Mutating an antibody Fv against an acyl carrier protein

The target, acyl carrier protein from Eubacteriales: MFEAIKRILVEDMQVKPEDVTLEAELVNDLGINSLELADLILMCEEKFGIEIKDEDIHKFITVGDVVTYLTEQGVSLDSIKD

The starting design, numbered sequentially along each chain: VH: EVQLVESGGGLVQPGRSLKLSCLASGSTSRIKLMKWIRQAPGKGLEWVASIRRRRDRAYYADTVKGRFTISRDNARNTLYLQMTSLRSEDTALYYCAAYEILKGRELREFWGPGTVVTVSS VL: EIVLTQSPTTMAASPGEKVTLNCLASSSVIDLTWYQQKSGASPKLWIYGTSNLASGVPNRFSGSGSGTSYSLAISSMEAEDVATYYCLHSQFGFPGTFGAGTKLELK

The two are predicted to dock like this:
């Protein structure tokens, strides 16, 4: 799961690979703005075939929070795309 | 380049319905979200509704919930706003807008010229 | 619901003057978007993510702020900068709240 999220951040959002850690904050550490955060949510929904609840967006502070959320939603490893 | 052109505005009586259209042309494959924004004469901007490219998930301002429906037809590159139970306070210039994010994290947003809706008895 | 309060409502500036427009949010937001609208025209995306200039925006414009307090600045006023400027916060396609706008005029 972490590697899939890292790939999105690096390839689609131009985040430096060395900056992507589970502890890295999306906004404060990776510099993701509110519209890019919206785009990240859409890409995750598309790649993993899920619906991310709008009220859950506030939970996405770190990369680890995104990984945890997707794992808790029961995302199958078969649905993960590189 | 994306170009947006709205149509379907007009003069209608309170309580009636109108359907607005917004035709998108150009390189539309990168569009992430489309939206309607309105501006009453001499007033500021008010967001009305948005729709995500994927799943047609729609969002509405409280002032229009239950009365307006946003939708789109990807095959025709057209965004719609179905307006019902129109009120005088819905009188405005209605803009269609869309945004995309390019490589290098550049954000682009495109707006149409708008279509005028007048709700008056 | 987050309310954006723009100040001043109207501002006049002479060519070459520094201009600062303010936007105050009723509660903390991630960042702020600014739009420029000239009379008779559609709004244009001007600044996004608090400080990123949209394509074609002159370098004399800048954006700053955090939490609840944000600003748009023009280092040297030019006649072409006459417009109404709106701030906006938006969350992932949700209803965005626009400020009421600041009308910038040439003195």
């Amino acid at each position: 799961m972490f590697e899939a999220i890292k790939r999105i951040l690096v390839e689609d959002m131009q985040v430096k690979p060395e900056d992507v850690t589970l502890e890295a904050e999306l906004v404060n550490d990776l510099g993701i703005n509110s519209l890019e955060l919206a785009d990240l949510i859409l890409m995750c929904e598309e790649k993993f075939g899920i619906e991310i609840k709008d009220e859950d967006i506030h939970k996405f502070i770190t990369v680890g929070d995104v990984v945890t959320y997707l794992t808790e939603q029961g995302v199958s490893l078969d649905s993960i795309k590189d | 380049e994306v170009q947006l052109v709205e149509s379907g505005g007009g003069l209608v009586q309170p309580g009636r319905s109108l359907k607005l259209s917004c035709l998108a042309s150009g390189s539309t494959s990168r569009i992430k979200l489309m939206k309607w924004i309105r501006q009453a004469p001499g007033k500021g901007l008010e967001w009305v509704a948005s729709i995500r490219r994927r799943r047609d998930r729609a969002y509405y301002a409280d002032t229009v919930k239950g009365r307006f429906t946003i939708s789109r037809d990807n095959a025709r590159n057209t965004l719609y706003l179905q307006m019902t139970s129109l009120r005088s306070e819905d009188t405005a210039l209605y803009y269609c807008a869309a945004y995309e994010i390019l490589k290098g994290r550049e954000l682009r947003e495109f707006w149409g010229p708008g279509t005028v809706v007048t709700v008056s008895s | 619901e987050i309310v954006l309060t723009q100040s001043p409502t109207t501002m006049a500036a002479s060519p070459g003057e520094k201009v600062t427009l303010n936007c105050l949010a009723s509660s903390s937001v991630i960042d702020l978007t600014w739009y420029q609208q000239k009379s008779g025209a559609s709004p244009k995306l001007w600044i996004y993510g608090t400080s990123n200039l949209a394509s074609g925006v002159p370098n004399r414009f800048s954006g700053s702020g955090s939490g609840t307090s944000y600003s748009l600045a023009i280092s040297s006023m030019e006649a072409e900068d006459v417009a109404t400027y709106y701030c906006l916060h938006s969350q992932f396609g949700f209803p965005g709240t626009f400020g009421a706008g600041t009308k910038l005029e040439l003195k």

All structures and binding outcomes described here were predicted by computation, and none was measured in an assay.

Trial 1. The starting design, serving as the template, received VH R105L and VL F94N. VH R105, in CDR-H3, lay against target M13 and Q14, hydrogen-bonded to the G31 backbone and formed a salt bridge with E36. VL F94, in CDR-L3, rested on target D54. The variant's predicted interaction was far weaker than the template's, and it was discarded. It could not be placed reliably on the target. Leucine cannot reproduce arginine's polar bonds, a plausible cause, but the loss of the VL ring may also have contributed.

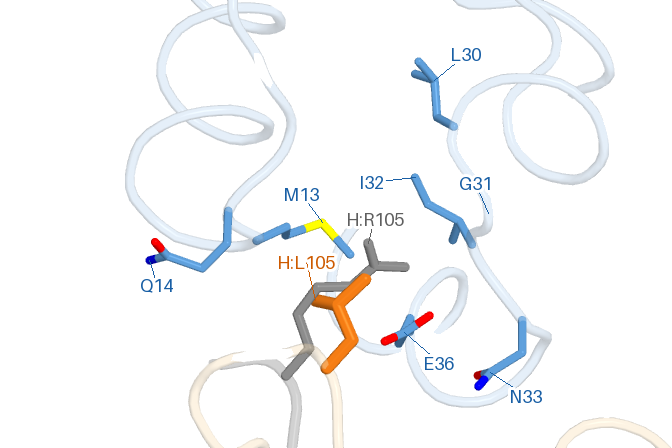
VH R105L near target M13, Q14, G31 and E36, with the old side chain gray, the new one orange and the target's residues blue. The close-ups each come from a single predicted structure, whose polar contacts are dashed; some don't hold up in repeat predictions, and the text doesn't count them.

Trial 2. The mutation VH G104E replaced a CDR-H3 glycine that only grazed target Q14. It seemed not to matter for predicted binding, and the template was unchanged. The glutamate stayed just as peripheral, suggesting that this position had room for a side chain but offered it no useful partner.

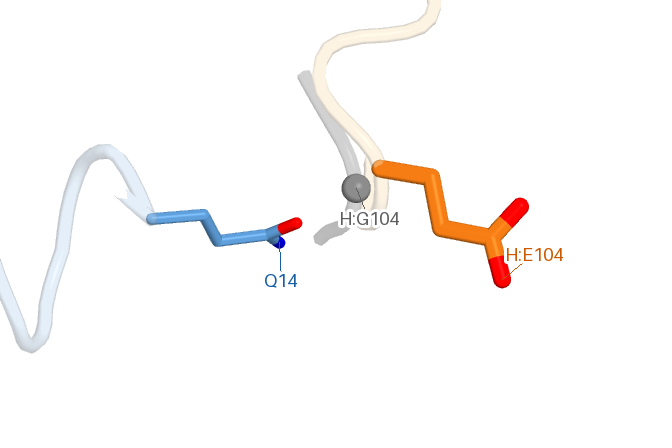
VH G104E beside target Q14.

Trial 3. VH R57N was paired with VL I30T. VH R57, in CDR-H2, formed salt bridges with target E51 and D54, while VL I30, in CDR-L1, lay against target V27 and S34. With these mutations, predicted binding weakened, and both were dropped. The asparagine only brushed target E51 and the threonine S34. New contacts elsewhere, including those of VH R55 with target E45, apparently did not make up for the lost charge pairing, the lost hydrophobic surface, or both.

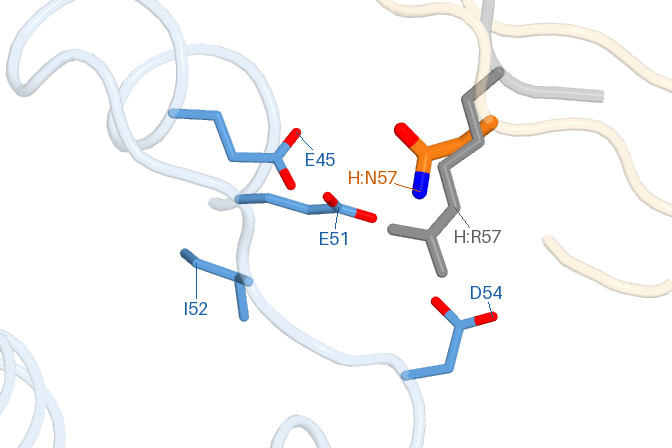
VH R57N with target E45, E51 and D54.

Trial 4. VH R52Y altered a CDR-H2 arginine that leaned on target L42 and formed a salt bridge with E45. Predicted affinity improved, and the variant became the template. The tyrosine covered both A38 and L42 on the target helix. VH R54 gained a salt bridge with target D39 and contact with M43, and VH R55 met target E45, although VH R57 lost its bridge to target E51. A broad ring probably suited this nonpolar patch better than a charge, leaving neighboring arginines to engage the acids around it.

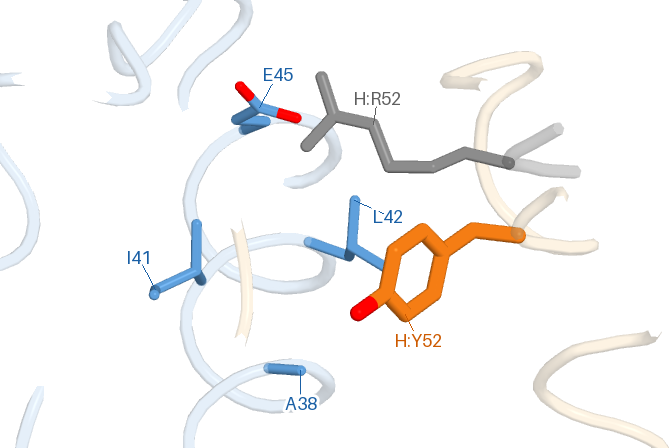
VH R52Y with target A38, L42 and E45.

Trial 5. VH R57I and VL I30F were introduced together. In the new template, VH R57 formed salt bridges with target E45 and D54 and hydrogen-bonded to the I52 backbone, while VL I30 touched target V27. The modelled interaction lost strength, so the template stood. The isoleucine at VH 57 reached only target L42, whereas the phenylalanine spread over V27, N33, S34 and L37. The links from VH Y59 to target D54 and from VH R54 to target D39 also disappeared. Lost polar bonds may have outweighed the extra packing, though neither mutation was tested alone.

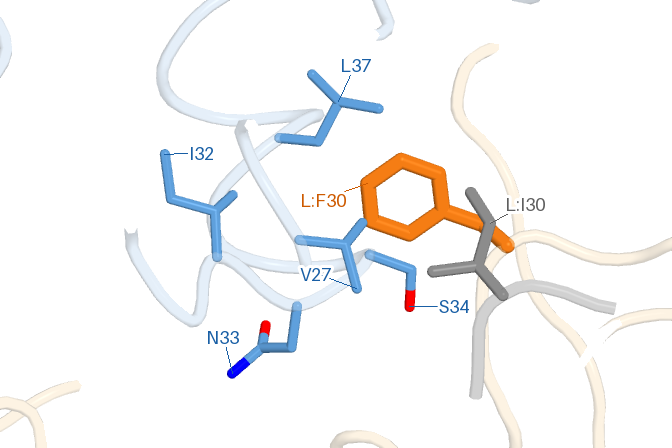
VL I30F with target V27, N33, S34 and L37.

Trial 6. VH Y52V was combined with VL I30L. The tyrosine had covered target A38 and L42, and the isoleucine had touched V27. The pair seemed to hurt predicted binding and was rejected. The leucine kept target V27 and added S34, but the valine held only L42, and VH R54 lost its salt bridge with target D39. A side chain too small to span the helical patch was a likely explanation, without clearing the VL mutation.

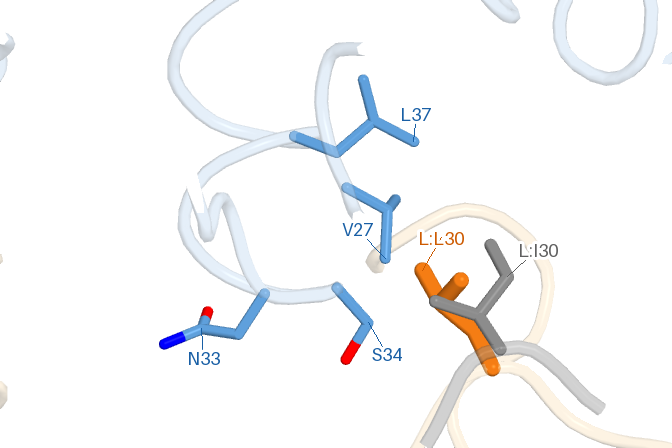
VL I30L with target V27, S34 and L37.

Trial 7. VH Y52L again replaced the ring over target A38 and L42, this time alongside VL G93L, at a CDR-L3 glycine that skimmed target D54. Computed binding weakened, and neither mutation was kept. VL L93 remained marginal. VH L52, like valine, touched L42 but missed A38, and VH R54 lost its contacts with target D39, L42 and M43. The recurrence suggested that hydrophobicity alone was insufficient at VH 52, although a second mutation again clouded the comparison.

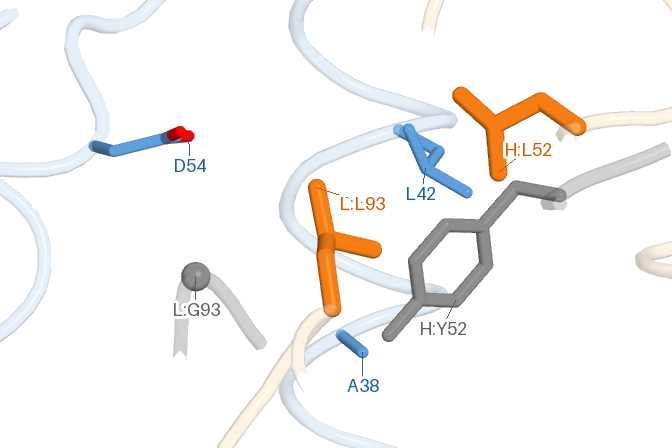
VH Y52L and VL G93L with target A38, L42 and D54.

Trial 8. VH R54K was made with VH G104A. The CDR-H2 arginine bridged target D39 and E46 and lay along L42 and M43, while the glycine's backbone hydrogen-bonded to target Q14. Predicted affinity was essentially unaltered, and the template was retained. The lysine kept only the E46 salt bridge, and the alanine had no persistent contact. The lost contacts were perhaps dispensable here, which cautioned against blaming the earlier declines on the D39 bridge alone.

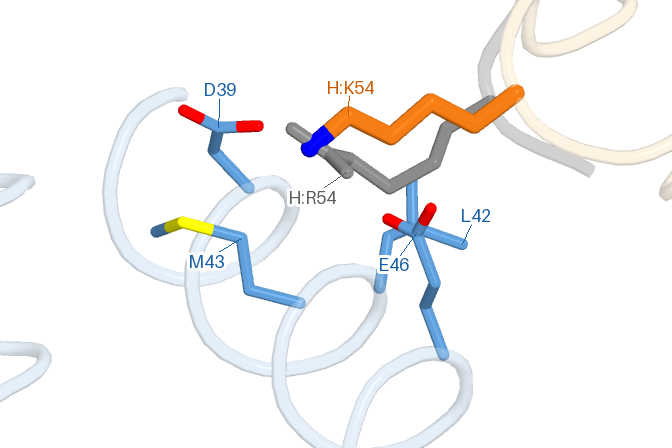
VH R54K with target D39, L42, M43 and E46.

Trial 9. VL Y48K changed a framework tyrosine that made only glancing contact with target N33. The predicted interaction fell far below that of the template, and the variant was set aside. The lysine had no lasting contact with the target, and VL F92 lost touch with target L42. These small changes did not explain so large a decline. The tyrosine may have supported the binding loops in a way that a flexible, charged side chain could not.

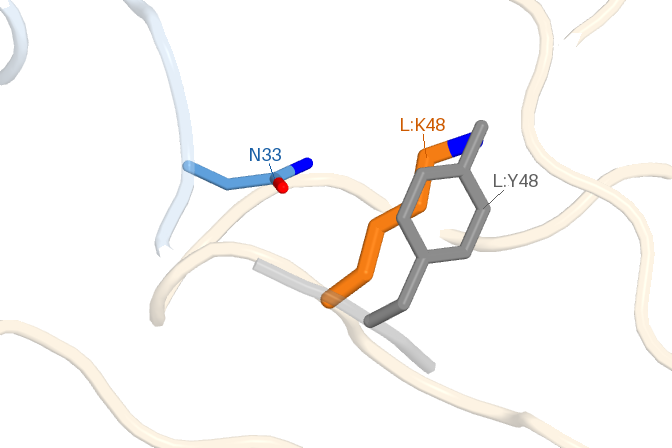
VL Y48K near target N33.

Trial 10. VL F92L replaced a CDR-L3 ring seated against target A38, I41, L42 and I57. The mutation appeared to make little difference to predicted binding, and the template stayed as it was. Leucine reached the same residues, so this hydrophobic patch seemed to accept a bulky nonpolar side chain whether or not it was aromatic.

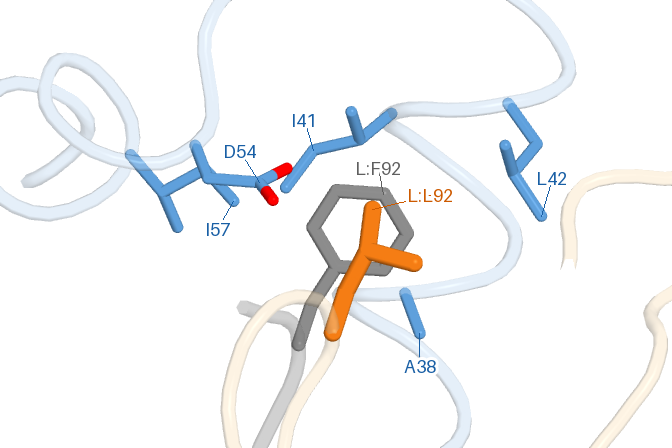
VL F92L with target A38, I41, L42 and I57.

Trial 11. VL D31Q altered a CDR-L1 aspartate that hydrogen-bonded to both the backbone and the side chain of target S34. With glutamine, modelled binding weakened, and the aspartate was kept. The new residue lay against target N33 without either hydrogen bond, and the VH contacts around target L35 were reshuffled. S34 sits at the start of a helix, where a short, negatively charged acceptor probably fitted better than a longer, neutral one.

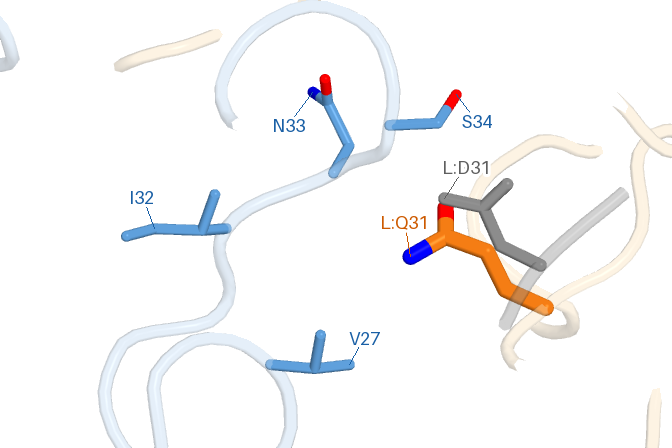
VL D31Q with target N33 and S34.

Trial 12. VL S90D was combined with VL F92L, both in CDR-L3. The serine's backbone hydrogen-bonded to target S34, and the phenylalanine occupied the patch of target A38, I41, L42 and I57. Predicted affinity improved, and both mutations entered the template. Each new residue preserved its predecessor's contacts. VH K32 and VH L33 now met target L35, which VH Y99 left, and VH R55 reached target E46. Since VL F92L alone had been neutral, the gain pointed to VL S90D or to the combination, perhaps through a subtle reseating of the loops.

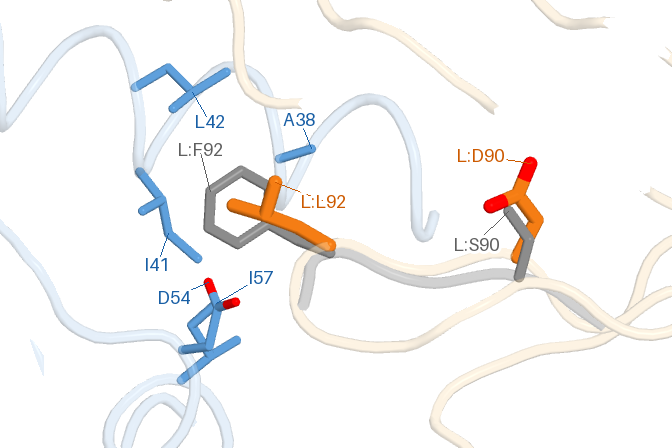
VL F92L and VL S90D, with target A38, I41, L42 and I57.

Trial 13. VL G93Y placed a ring where glycine had lightly brushed target D54 and I57. The computed interaction was weaker than the template's, and the mutation was abandoned. The tyrosine pressed against both target residues, but the contacts with L35 and E46 gained in trial 12 vanished. Bulk here may have shifted the binder or strained a loop that relied on glycine's flexibility, consistent with the decline of the variant carrying VL G93L.

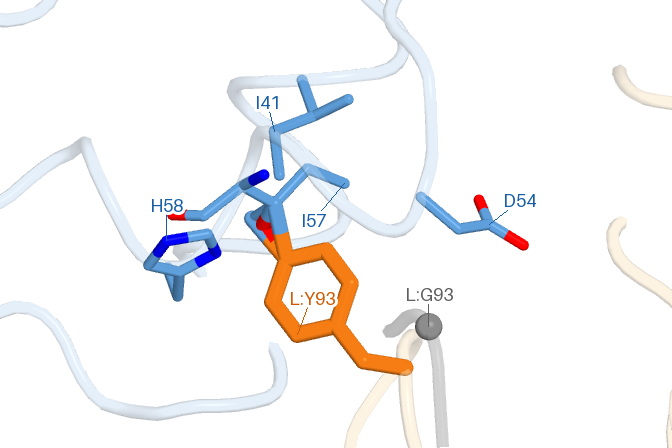
VL G93Y with target D54 and I57.

Trial 14. VH Y52V was now made alone, removing the ring from target A38 and L42. It appeared to harm predicted binding, and the tyrosine stayed. Valine again touched only L42, while VH K32 and VH L33 left target L35 and VH R54 lost its bridge to target D39. This isolated the cost of the mutation and supported the inference that the ring's breadth helped seat the binder on the helix.

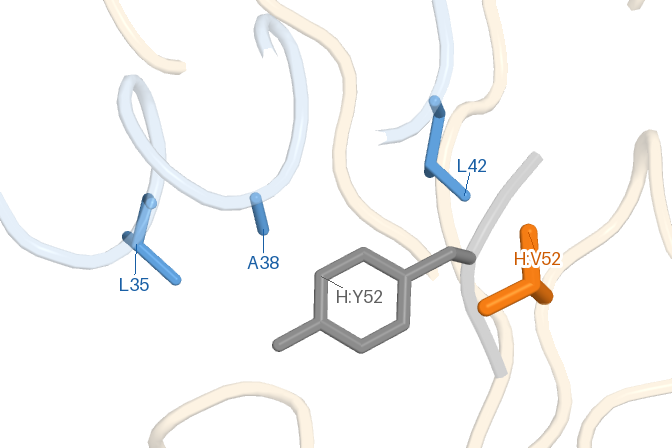
VH Y52V with target L35, A38 and L42.

Trial 15. VH R105Y replaced the arginine that lay against target Q14, hydrogen-bonded to the L30 and G31 backbones and formed a salt bridge with E36. Predicted binding declined, so the template was unchanged. The tyrosine found other hydrogen bonds, to the backbones of target M13 and V15, and rested on M13 and E36, but could not pair with the acid's charge. Together with trial 1, this suggested that the site favored arginine's combination of positive charge and hydrogen-bond donors.

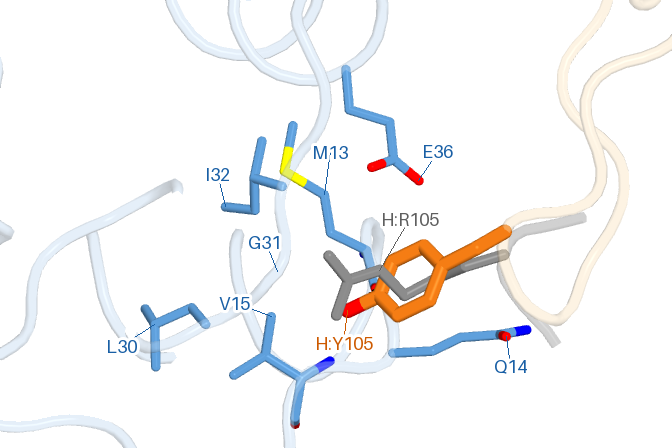
VH R105Y with target M13, V15, L30, G31 and E36.

Trial 16. VH R55L was paired with VL D31Y. The CDR-H2 arginine lay across target L42, E45 and E46 with a salt bridge to E45, while the aspartate touched target N33 and hydrogen-bonded to S34. Predicted affinity was severely compromised, and the pair was discarded. No dependable bound arrangement emerged. Polar anchors had been removed from both chains at once, so the blame could not be divided, though trial 11 had already shown VL 31 to be sensitive.

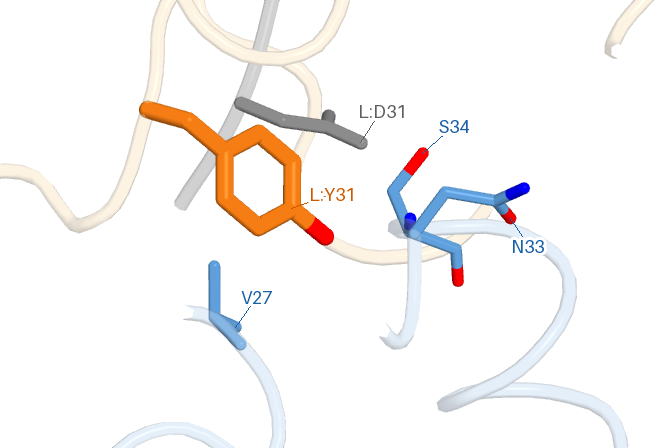
VL D31Y with target V27, N33 and S34.

Trial 17. VH R53L was made with VH L107I. The CDR-H2 arginine had no sustained contact with the target, and the CDR-H3 leucine rested on target L35. The predicted interaction gained strength over the template, and both mutations were adopted. VH L53 likewise stayed clear of the target, and VH I107 still met L35, so the contacts did not explain the gain. A change in loop shape or a closer hydrophobic fit was possible, but neither mutation could be credited separately.

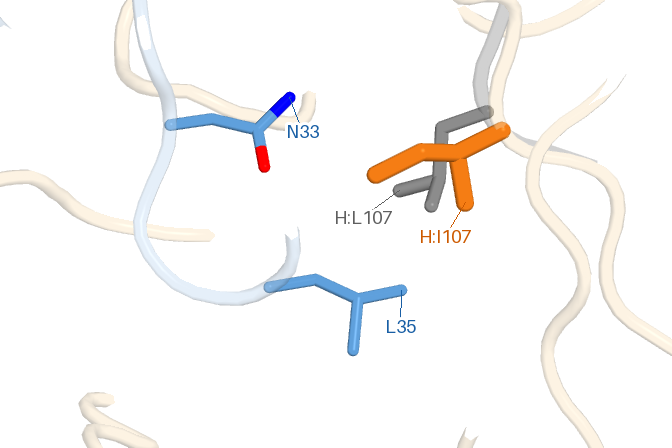
VH L107I with target N33 and L35.

This last variant was the best overall. It carried VH R52Y, R53L and L107I with VL S90D and F92L, had a confidently modelled interface, and was predicted to bind far better than the starting design.

Its sequence: VH: EVQLVESGGGLVQPGRSLKLSCLASGSTSRIKLMKWIRQAPGKGLEWVASIYLRRDRAYYADTVKGRFTISRDNARNTLYLQMTSLRSEDTALYYCAAYEILKGREIREFWGPGTVVTVSS VL: EIVLTQSPTTMAASPGEKVTLNCLASSSVIDLTWYQQKSGASPKLWIYGTSNLASGVPNRFSGSGSGTSYSLAISSMEAEDVATYYCLHDQLGFPGTFGAGTKLELK

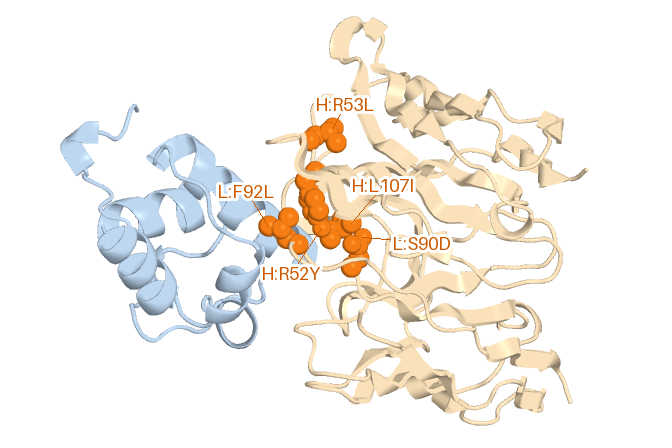
The whole final complex, with the target pale blue, the binder pale orange and the side chains that differ from the start shown as orange spheres.

The predictions favored a binder that covered the target's hydrophobic helical face and met the surrounding acids with positive charge. Tyrosine was the best residue tried at VH 52, over target A38 and L42. Leucine or phenylalanine at VL 92 suited target A38, I41, L42 and I57, and aliphatic side chains at VH 33, 101 and 107 covered target L35. Around this center, the favored designs kept arginine at VH 105 for target E36 and the nearby loop backbone, and at VH 55 and 57 for target E45 and D54, though the latter two were only changed alongside other mutations. VH 54 appeared to tolerate lysine opposite target E46. Near target S34, the predictions preferred aspartate at VL 31, and also at VL 90 when paired with VL L92. They disfavored shrinking VH 52, neutralizing the charged anchors, adding bulk at VL 93 and replacing framework VL Y48 with lysine, despite how little that tyrosine touched the target.